An exposed β-strand poses a double chemical problem: a partner must meet its backbone hydrogen-bonding groups in register while accommodating the side chains on either face. The target here, a bacterial VWFA domain-containing protein, offered such a strand, flanked by helices, to a 90-residue minibinder. All structures and changes in binding described here were predicted, not measured.

Target sequence: MSDGQSVKYAVDLVMCIDGTGSMGHLIEEVKSAALKFYEQLEAKMKEKSKKIDQLRARVIVFRDYWADPADKVMQCSEFFDLRSQSSDFANFVSPIKADGGGDEPENGLEAVGLALKSNWEKGDFSKQRYVVVVYTDASAHSLDKSPKPSHYPNDIPKSFDDLTDYWHDIPTSAKRLLLFAPDAEPWTMMSSWENTIHYVSEAGNGLEEVEIDQILEAISGSI

Starting binder: MSFKVRITNRDTKESSEQTVDSNIATFEPGIVLVASDNTVTATVLDSSGSVRARLTFIKFDDDDDDEYFEQIVVNVDGKKQRLVIYVKKV

Structure prediction before any mutation:
Amino acid sequence: MSDGQSVKYAVDLVMCIDGTGSMGHLIEEVKSAALKFYEQLEAKMKEKSKKIDQLRARVIVFRDYWADPADKVMQCSEFFDLRSQSSDFANFVSPIKADGGGDEPENGLEAVGLALKSNWEKGDFSKQRYVVVVYTDASAHSLDKSPKPSHYPNDIPKSFDDLTDYWHDIPTSAKRLLLFAPDAEPWTMMSSWENTIHYVSEAGNGLEEVEIDQILEAISGSI
Amino acid sequence: MSFKVRITNRDTKESSEQTVDSNIATFEPGIVLVASDNTVTATVLDSSGSVRARLTFIKFDDDDDDEYFEQIVVNVDGKKQRLVIYVKKV
């Protein structure tokens, strides 16, 4: 006989990572951190007498639609279950190389738009957390920048207000947004979204133990 | 309405608390809270006035929860500080 009424806890994590040259160390750390991150999350939840029933991760690596090749500008994975598909996650990330650079704007807002429309877990779970993390050292192009290149996606919000509606449509109890981003528009405007923390970043220094702890707390916390 | 706000430094164990009836509360040099109809935004500043972090809270759940907290870790003036920001409806 099973405990058919046991609490089921599901976590979906989406990482939007600036793929330009200054972020190279971060991309390599994301690959190696996936297995470490899962173990650390399990340990943290066990300290709270809780069990994670599912942990999925999705990666979106973004660059510049006006400058970068079509096959590299927005590299999106599906969700991978980090317990059972950690090798698939690592295989997605391993060929990704940081390139380009400088202080040019990138397409971070488009990456957020894709992240907010992720195929979030819809199963019968007692508690769900949808965590979006943005890592960038650059500002972002406005969503109305034109002309659009031919490979620009069709389903991107056309304005920051439309993007904000995507965020508002996600249930408040589930959603968390972490911005590791400069103190610059549009990140400063996005920091006013509910359940958002903006950590002002100097550069992509990777996932230090403290940043990992902040992500783990967003997943496991009540806020 | 009124809010109780408590900020705790987890490294020093020091905390300070205010009951806030207005839109703005200032704690310790460098933490400013601004309340609106349904959110509270906390801004952490360094000694030069540069922003290190911004947090936006839902003030209250209408049904069940009347308190919120968030832990942050910020570099302020060359030192990492671990802060807990707690907000409660009173």
């Amino acid at each position: 006989m099973s405990d058919g009424q046991s609490v089921k806890y599901a976590v979906d994590l989406v990482m939007c990572i600036d793929g330009t040259g200054s972020m190279g160390h971060l991309i390599e750390e994301v690959k190696s951190a996936a297995l470490k991150f899962y173990e650390q999350l399990e340990a943290k939840m066990k300290e709270k007498s809780k069990k994670i029933d599912q942990l999925r991760a999705r990666v979106i690596v973004f660059r510049d639609y006006w400058a970068d090749p079509a096959d590299k500008v927005m590299q999106c994975s599906e969700f991978f279950d980090l317990r059972s598909q950690s090798s698939d996650f690592a295989n997605f990330v391993s060929p990704i190389k940081a390139d380009g650079g400088g202080d040019e704007p990138e397409n971070g807002l488009e990456a957020v738009g894709l992240a907010l429309k992720s195929n979030w877990e819809k199963g019968d779970f007692s508690k769900q957390r949808y965590v979006v993390v943005v890592y960038t050292d650059a500002s972002a192009h406005s969503l109305d920048k034109s002309p659009k290149p031919s490979h620009y996606p069709n389903d991107i919000p056309k304005s920051f207000d439309d993007l904000t509606d995507y965020w508002h449509d996600i249930p408040t109890s589930a959603k968390r947004l972490l911005l590791f981003a400069p103190d610059a528009e549009p990140w400063t405007m996005m920091s006013s979204w509910e359940n958002t923390i903006h950590y002002v970043s100097e550069a992509g220094n990777g996932l230090e133990e403290v940043e990992i702890d902040q992500i783990l707390e967003a997943i496991s916390g009540s806020i | 309405m009124s809010f109780k706000v408590r900020i705790t430094n987890r490294d020093t164990k020091e905390s300070s608390e205010q009951t806030v009836d207005s839109n703005i509360a200032t704690f310790e040099p460098g933490i400013v809270l601004v309340a609106s109809d349904n959110t509270v935004t906390a801004t952490v500043l360094d000694s030069s006035g540069s922003v290190r972090a911004r947090l936006t809270f839902i003030k209250f759940d209408d049904d069940d929860d009347d308190e919120y907290f968030e832990q942050i870790v910020v570099n302020v003036d060359g030192k990492k500080q671990r802060l807990v920001i707690y907000v409660k409806k009173v």

At the start, binder strand 6 paired with the target backbone, R52 with V200, R54 with H198, and T56 with N195 and T196. Side chains from binder strands 6 and 7 covered target I197 and Y199. Each design was compared with the template, the best sequence up to that point.

The first design, A53W+R54T, altered neighbours on strand 6. Binder A53 had rested on target Y199, while R54 formed a salt bridge with D183 and lay against S191. It scored far below the template, and no reliable binding arrangement emerged. The bulky indole, the loss of arginine's charge and reach, or both could have been responsible.

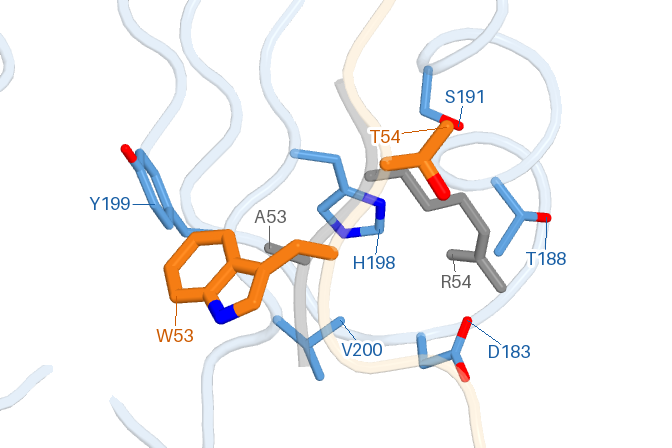
A53W+R54T is overlaid on the template's pose near target D183, S191, H198 and Y199, with old side chains gray, new ones orange and target residues blue. Only one of the repeated predictions is pictured each time, with dashes for its possible hydrogen bonds; the text follows the consensus of the predictions, so the two can differ.

In L55A+I58P, the binder residues replaced were a strand leucine lying on target I197 and a loop isoleucine touching E194. The predicted effect was positive, and this became the template. A55 only grazed T196 and I197, while P58 settled against T172. Hydrogen bonds appeared from binder R54 to H198 and from Q71 to E217. A smaller side chain and a stiffer loop may have improved the seating, though their contributions were not separated.

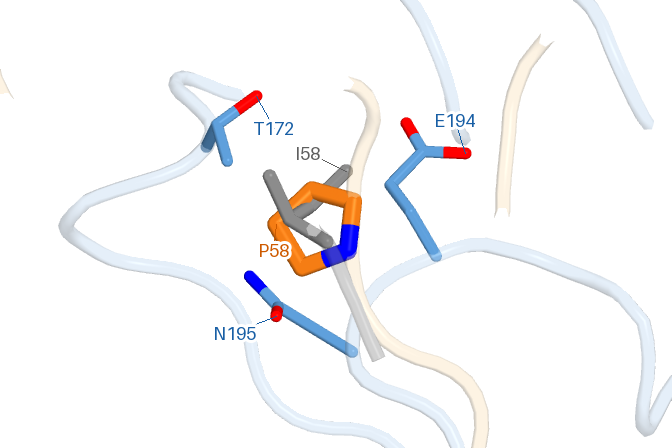
I58P is shown with target T172, E194 and N195.

A53K+Q71R put positive charges in place of the alanine on target Y199 and the strand 7 glutamine bonded to E217. The design was predicted to bind far worse. K53 reached I197 and Y199, but R71 found no lasting partner. Binder I72 left Y199, and the V73 backbone lost hydrogen bonds to Y199 and Q214, suggesting that one or both substitutions had displaced strand 7.

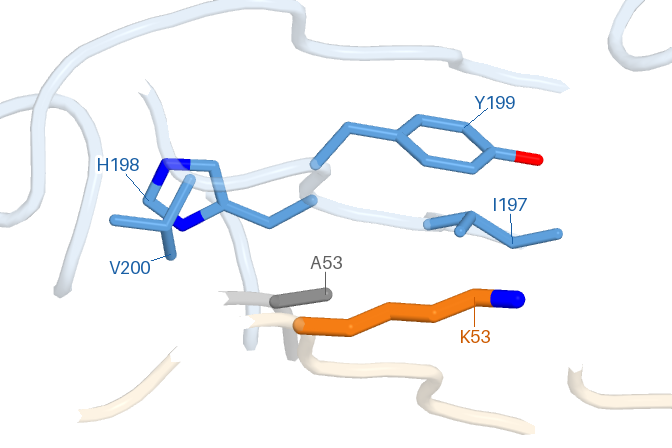
A53K is shown beside the target segment from I197 to V200.

V73I added a carbon to a strand 7 valine that touched target E217 and bonded through its backbone to Y199 and Q214. It scored above the template and was carried forward. I73 kept those interactions and also packed against D213 and Q214, while binder P58 gained contact with N195. The longer branch probably fitted the target helix more fully while preserving valine's preference for a strand.

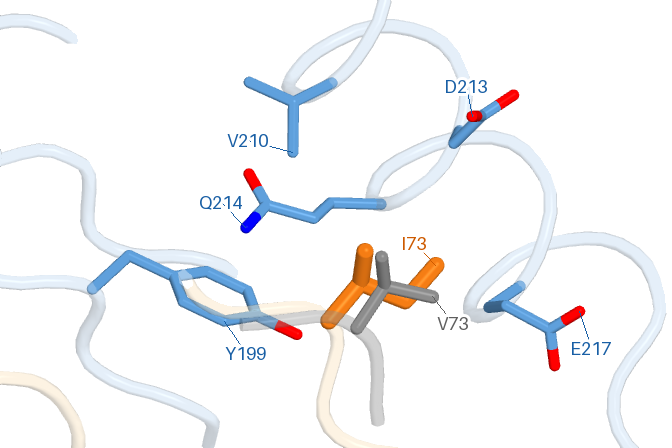
V73I is shown among target Y199, V210, D213, Q214 and E217.

S16R+A53L changed a strand 2 serine with no persistent target contact, together with the alanine facing target Y199. The predicted effect was negative. R16 likewise remained unengaged, and L53 touched both I197 and Y199. However, binder R54 lost its additional hydrogen bond to H198, and Q71 parted from E217. The larger leucine may have gained its packing at the expense of these polar contacts.

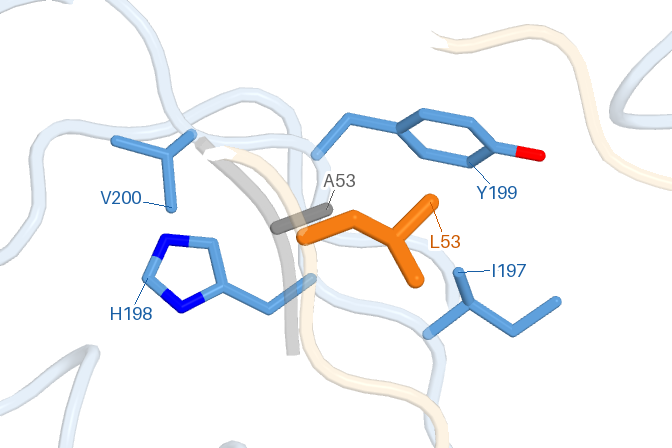
A53L is shown with target I197, H198, Y199 and V200.

Both residues replaced in A53P+I72A had leaned on target Y199, from adjacent binder strands. This design fell far below the template and could not be placed on the target with confidence. Proline lacks an amide hydrogen and tends to distort strands, while alanine would cover less of the tyrosine ring than isoleucine. Either might have undone the fit.

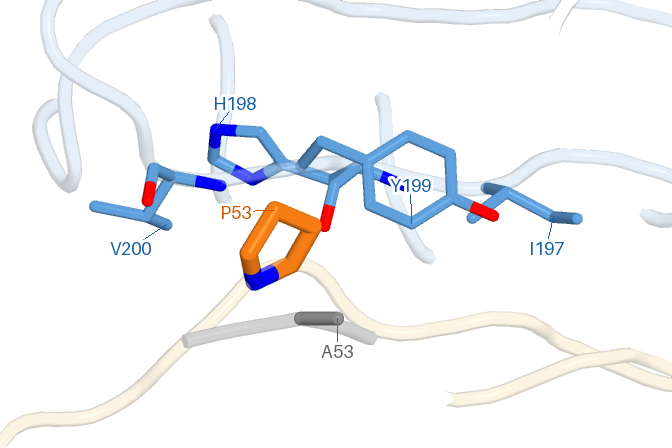
A53P is superimposed on the template's pose beside target I197 to V200.

A53L was then made alone, again enlarging the alanine against target Y199. It was predicted to bind worse. Leucine contacted I197 and Y199, and the same R54 and Q71 interactions disappeared as in S16R+A53L. Leucine was therefore sufficient for those losses, probably because the close approach of the strands left room for little more than a methyl group.

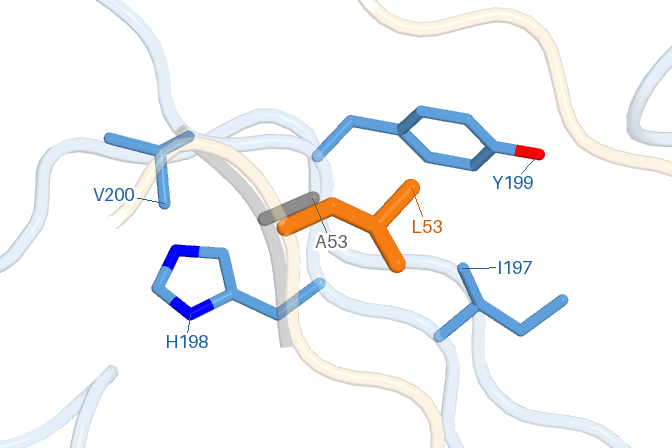
The single substitution A53L is shown beside target I197 to V200.

R54A+T56Y removed the arginine paired with target D183 and replaced a threonine that hydrogen-bonded to the S191 backbone and nestled against S192 and W193. The predicted effect was strongly negative. The binder adopted a different pose, in which neither new residue held on to the target. Their backbone pairing was gone too, which suggested that it had depended on suitable side chains at one or both positions.

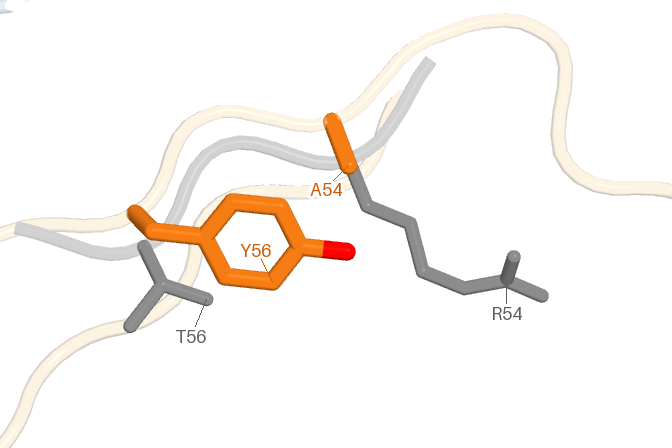
R54A+T56Y is shown with the template laid onto the variant's pose.

E70Q neutralized a strand 7 glutamate that only brushed target I197. The design scored below the template. The binder sat differently, with Q70 hydrogen-bonded to the backbone of target S192. An amide can donate a hydrogen bond where a carboxylate cannot, which may have encouraged this arrangement, but the glutamate's own contacts did not explain its advantage.

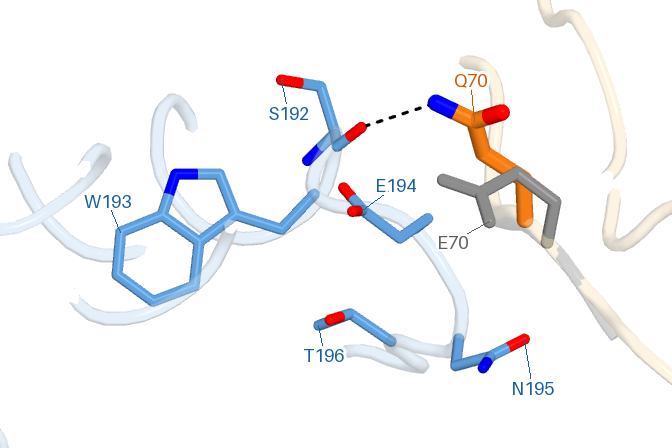
E70Q is shown near target S192 to T196, with the template laid onto the variant's pose.

E70N exchanged the same glutamate, at the fringe of target I197, for a shorter amide. Predicted binding was far worse. N70 packed against I197, but the binder shifted: R54 lost its contact with S191 and its additional hydrogen bond to H198, and Q71 no longer lay against E217. Since both amides did worse, the negative charge may have helped to set the binder's orientation indirectly.

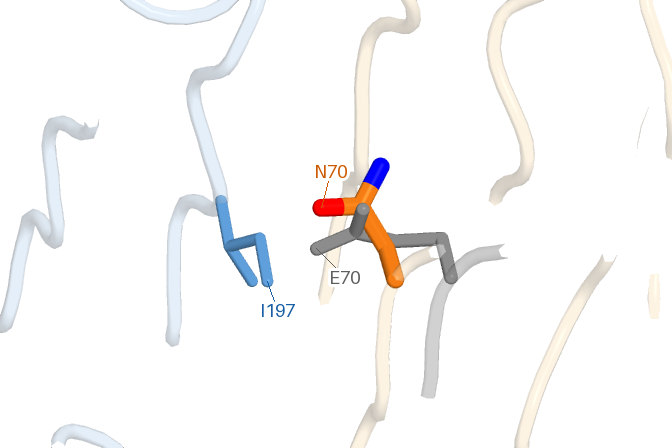
E70N is shown beside target I197.

A53R+A55F enlarged two strand 6 alanines, one against target Y199 and the other just within reach of T196 and I197. It scored far below the template, with no dependable model of the complex. Both side chains would project from the same face of the strand, where their combined bulk plausibly kept the backbones apart.

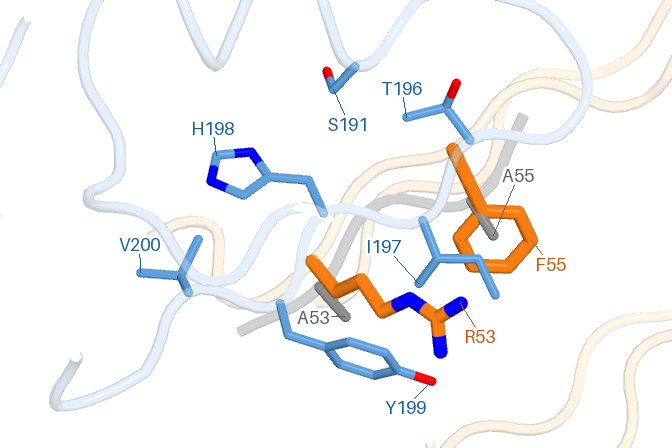
A53R+A55F is overlaid on the template's pose near target S191 and T196 to V200.

A55M+F57Y changed the alanine near target T196 and I197, along with a loop phenylalanine that skimmed E194 and N195. The predicted effect was negative. M55 lay on I197, Y57 remained peripheral, and binder P58 gained contact with E194, but the I73 backbone lost its hydrogen bond to Y199. This was consistent with a preference for a small residue at position 55, although the tyrosine could have contributed.

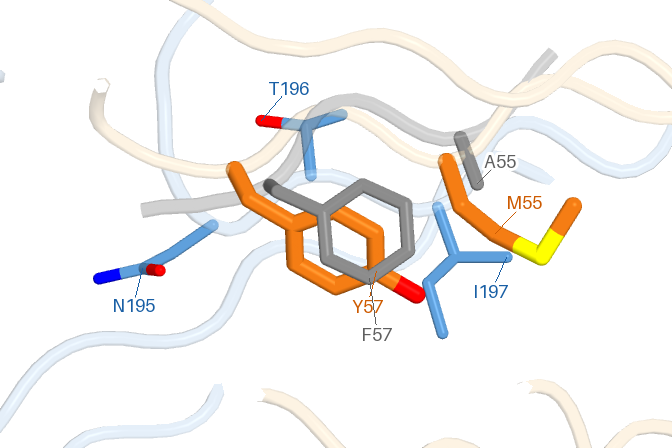
A55M+F57Y is shown with target N195, T196 and I197.

Q71E made an acid of the glutamine that touched and hydrogen-bonded to target E217. Predicted binding was essentially unchanged, and the template was retained. E71 still lay against E217, now with like charges close together and no hydrogen bond. Water may have screened the repulsion, and the original bond apparently contributed little.

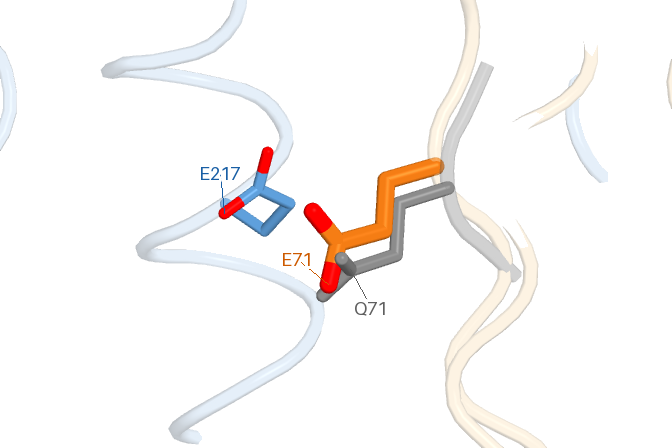
Q71E is shown beside target E217.

K59R replaced a loop lysine in marginal contact with target H168 and E194. It scored about level with the template and was not kept. R59 hydrogen-bonded to H168 and formed a salt bridge with E194, while binder R52 lost a hydrogen bond to the V200 backbone. That loss, or the cost of ordering and desolvating the arginine, may have offset the gains.

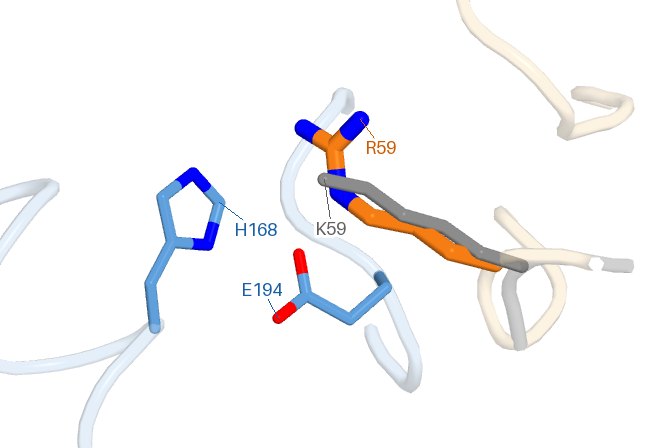
K59R is shown with target H168 and E194.

R54N shortened and neutralized the arginine that bridged to target D183, lay on S191 and bonded to H198. The design was predicted to bind far worse. The binder moved to another pose, leaving N54 without a stable target contact. This isolated the importance of the arginine, whose length and charge, also absent in threonine and alanine, probably helped to hold strand 6 in register.

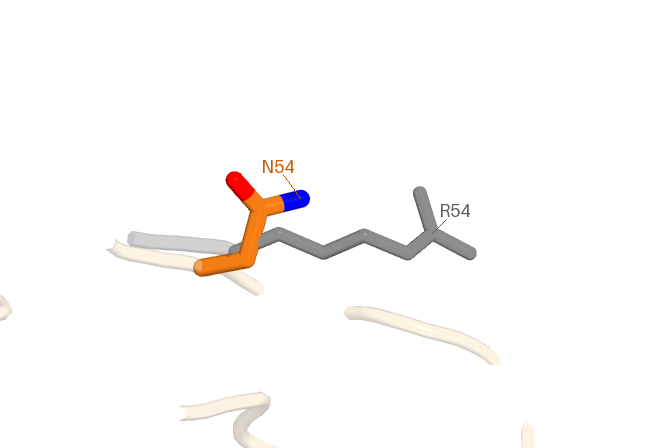
R54N is shown with the template superimposed on the variant's pose.

The best design overall was L55A+I58P+V73I, which scored far above the starting binder and had a confidently predicted interface.

Final binder: MSFKVRITNRDTKESSEQTVDSNIATFEPGIVLVASDNTVTATVLDSSGSVRARATFPKFDDDDDDEYFEQIIVNVDGKKQRLVIYVKKV

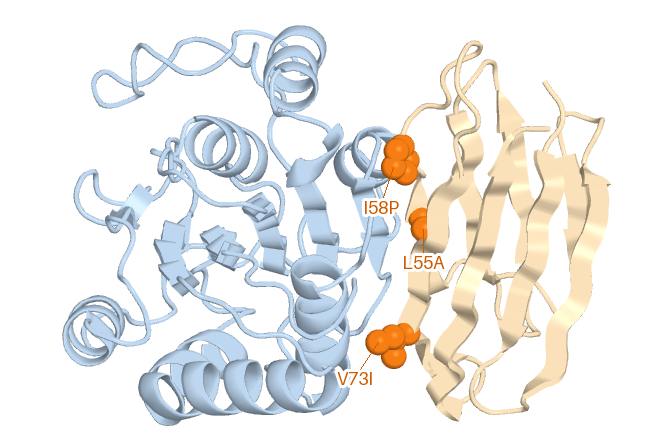
The final complex is shown with the target pale blue, the binder pale orange, and the side chains of L55A+I58P+V73I as orange spheres.

The predictions favored a binder whose positions 52, 54 and 56 paired with the target backbone between N195 and V200. Arginine was preferred at 54, reaching target D183, and the threonine at 56 supplied a compact hydrogen-bond donor to the S191 backbone. On the strand's other face, alanine suited 53, with I72 alongside it on target Y199. Alanine at 55 and proline at 58 were favored as a pair. On strand 7, isoleucine at 73 fitted the target helix at D213, Q214 and E217, and glutamate at 70 outperformed both amides despite its slight contact. Binder K80 also formed a salt bridge with D213, though its value was untested.

The changes to avoid were bulk at 53 and probably 55, loss of the charged residues at 54 or 70, and possibly proline within the pairing strand. Polar contacts gained at 59 or lost at 71 made little difference, and extra side-chain packing was disfavored when it came with a disturbance of the hydrogen bonds to target H198 or Y199.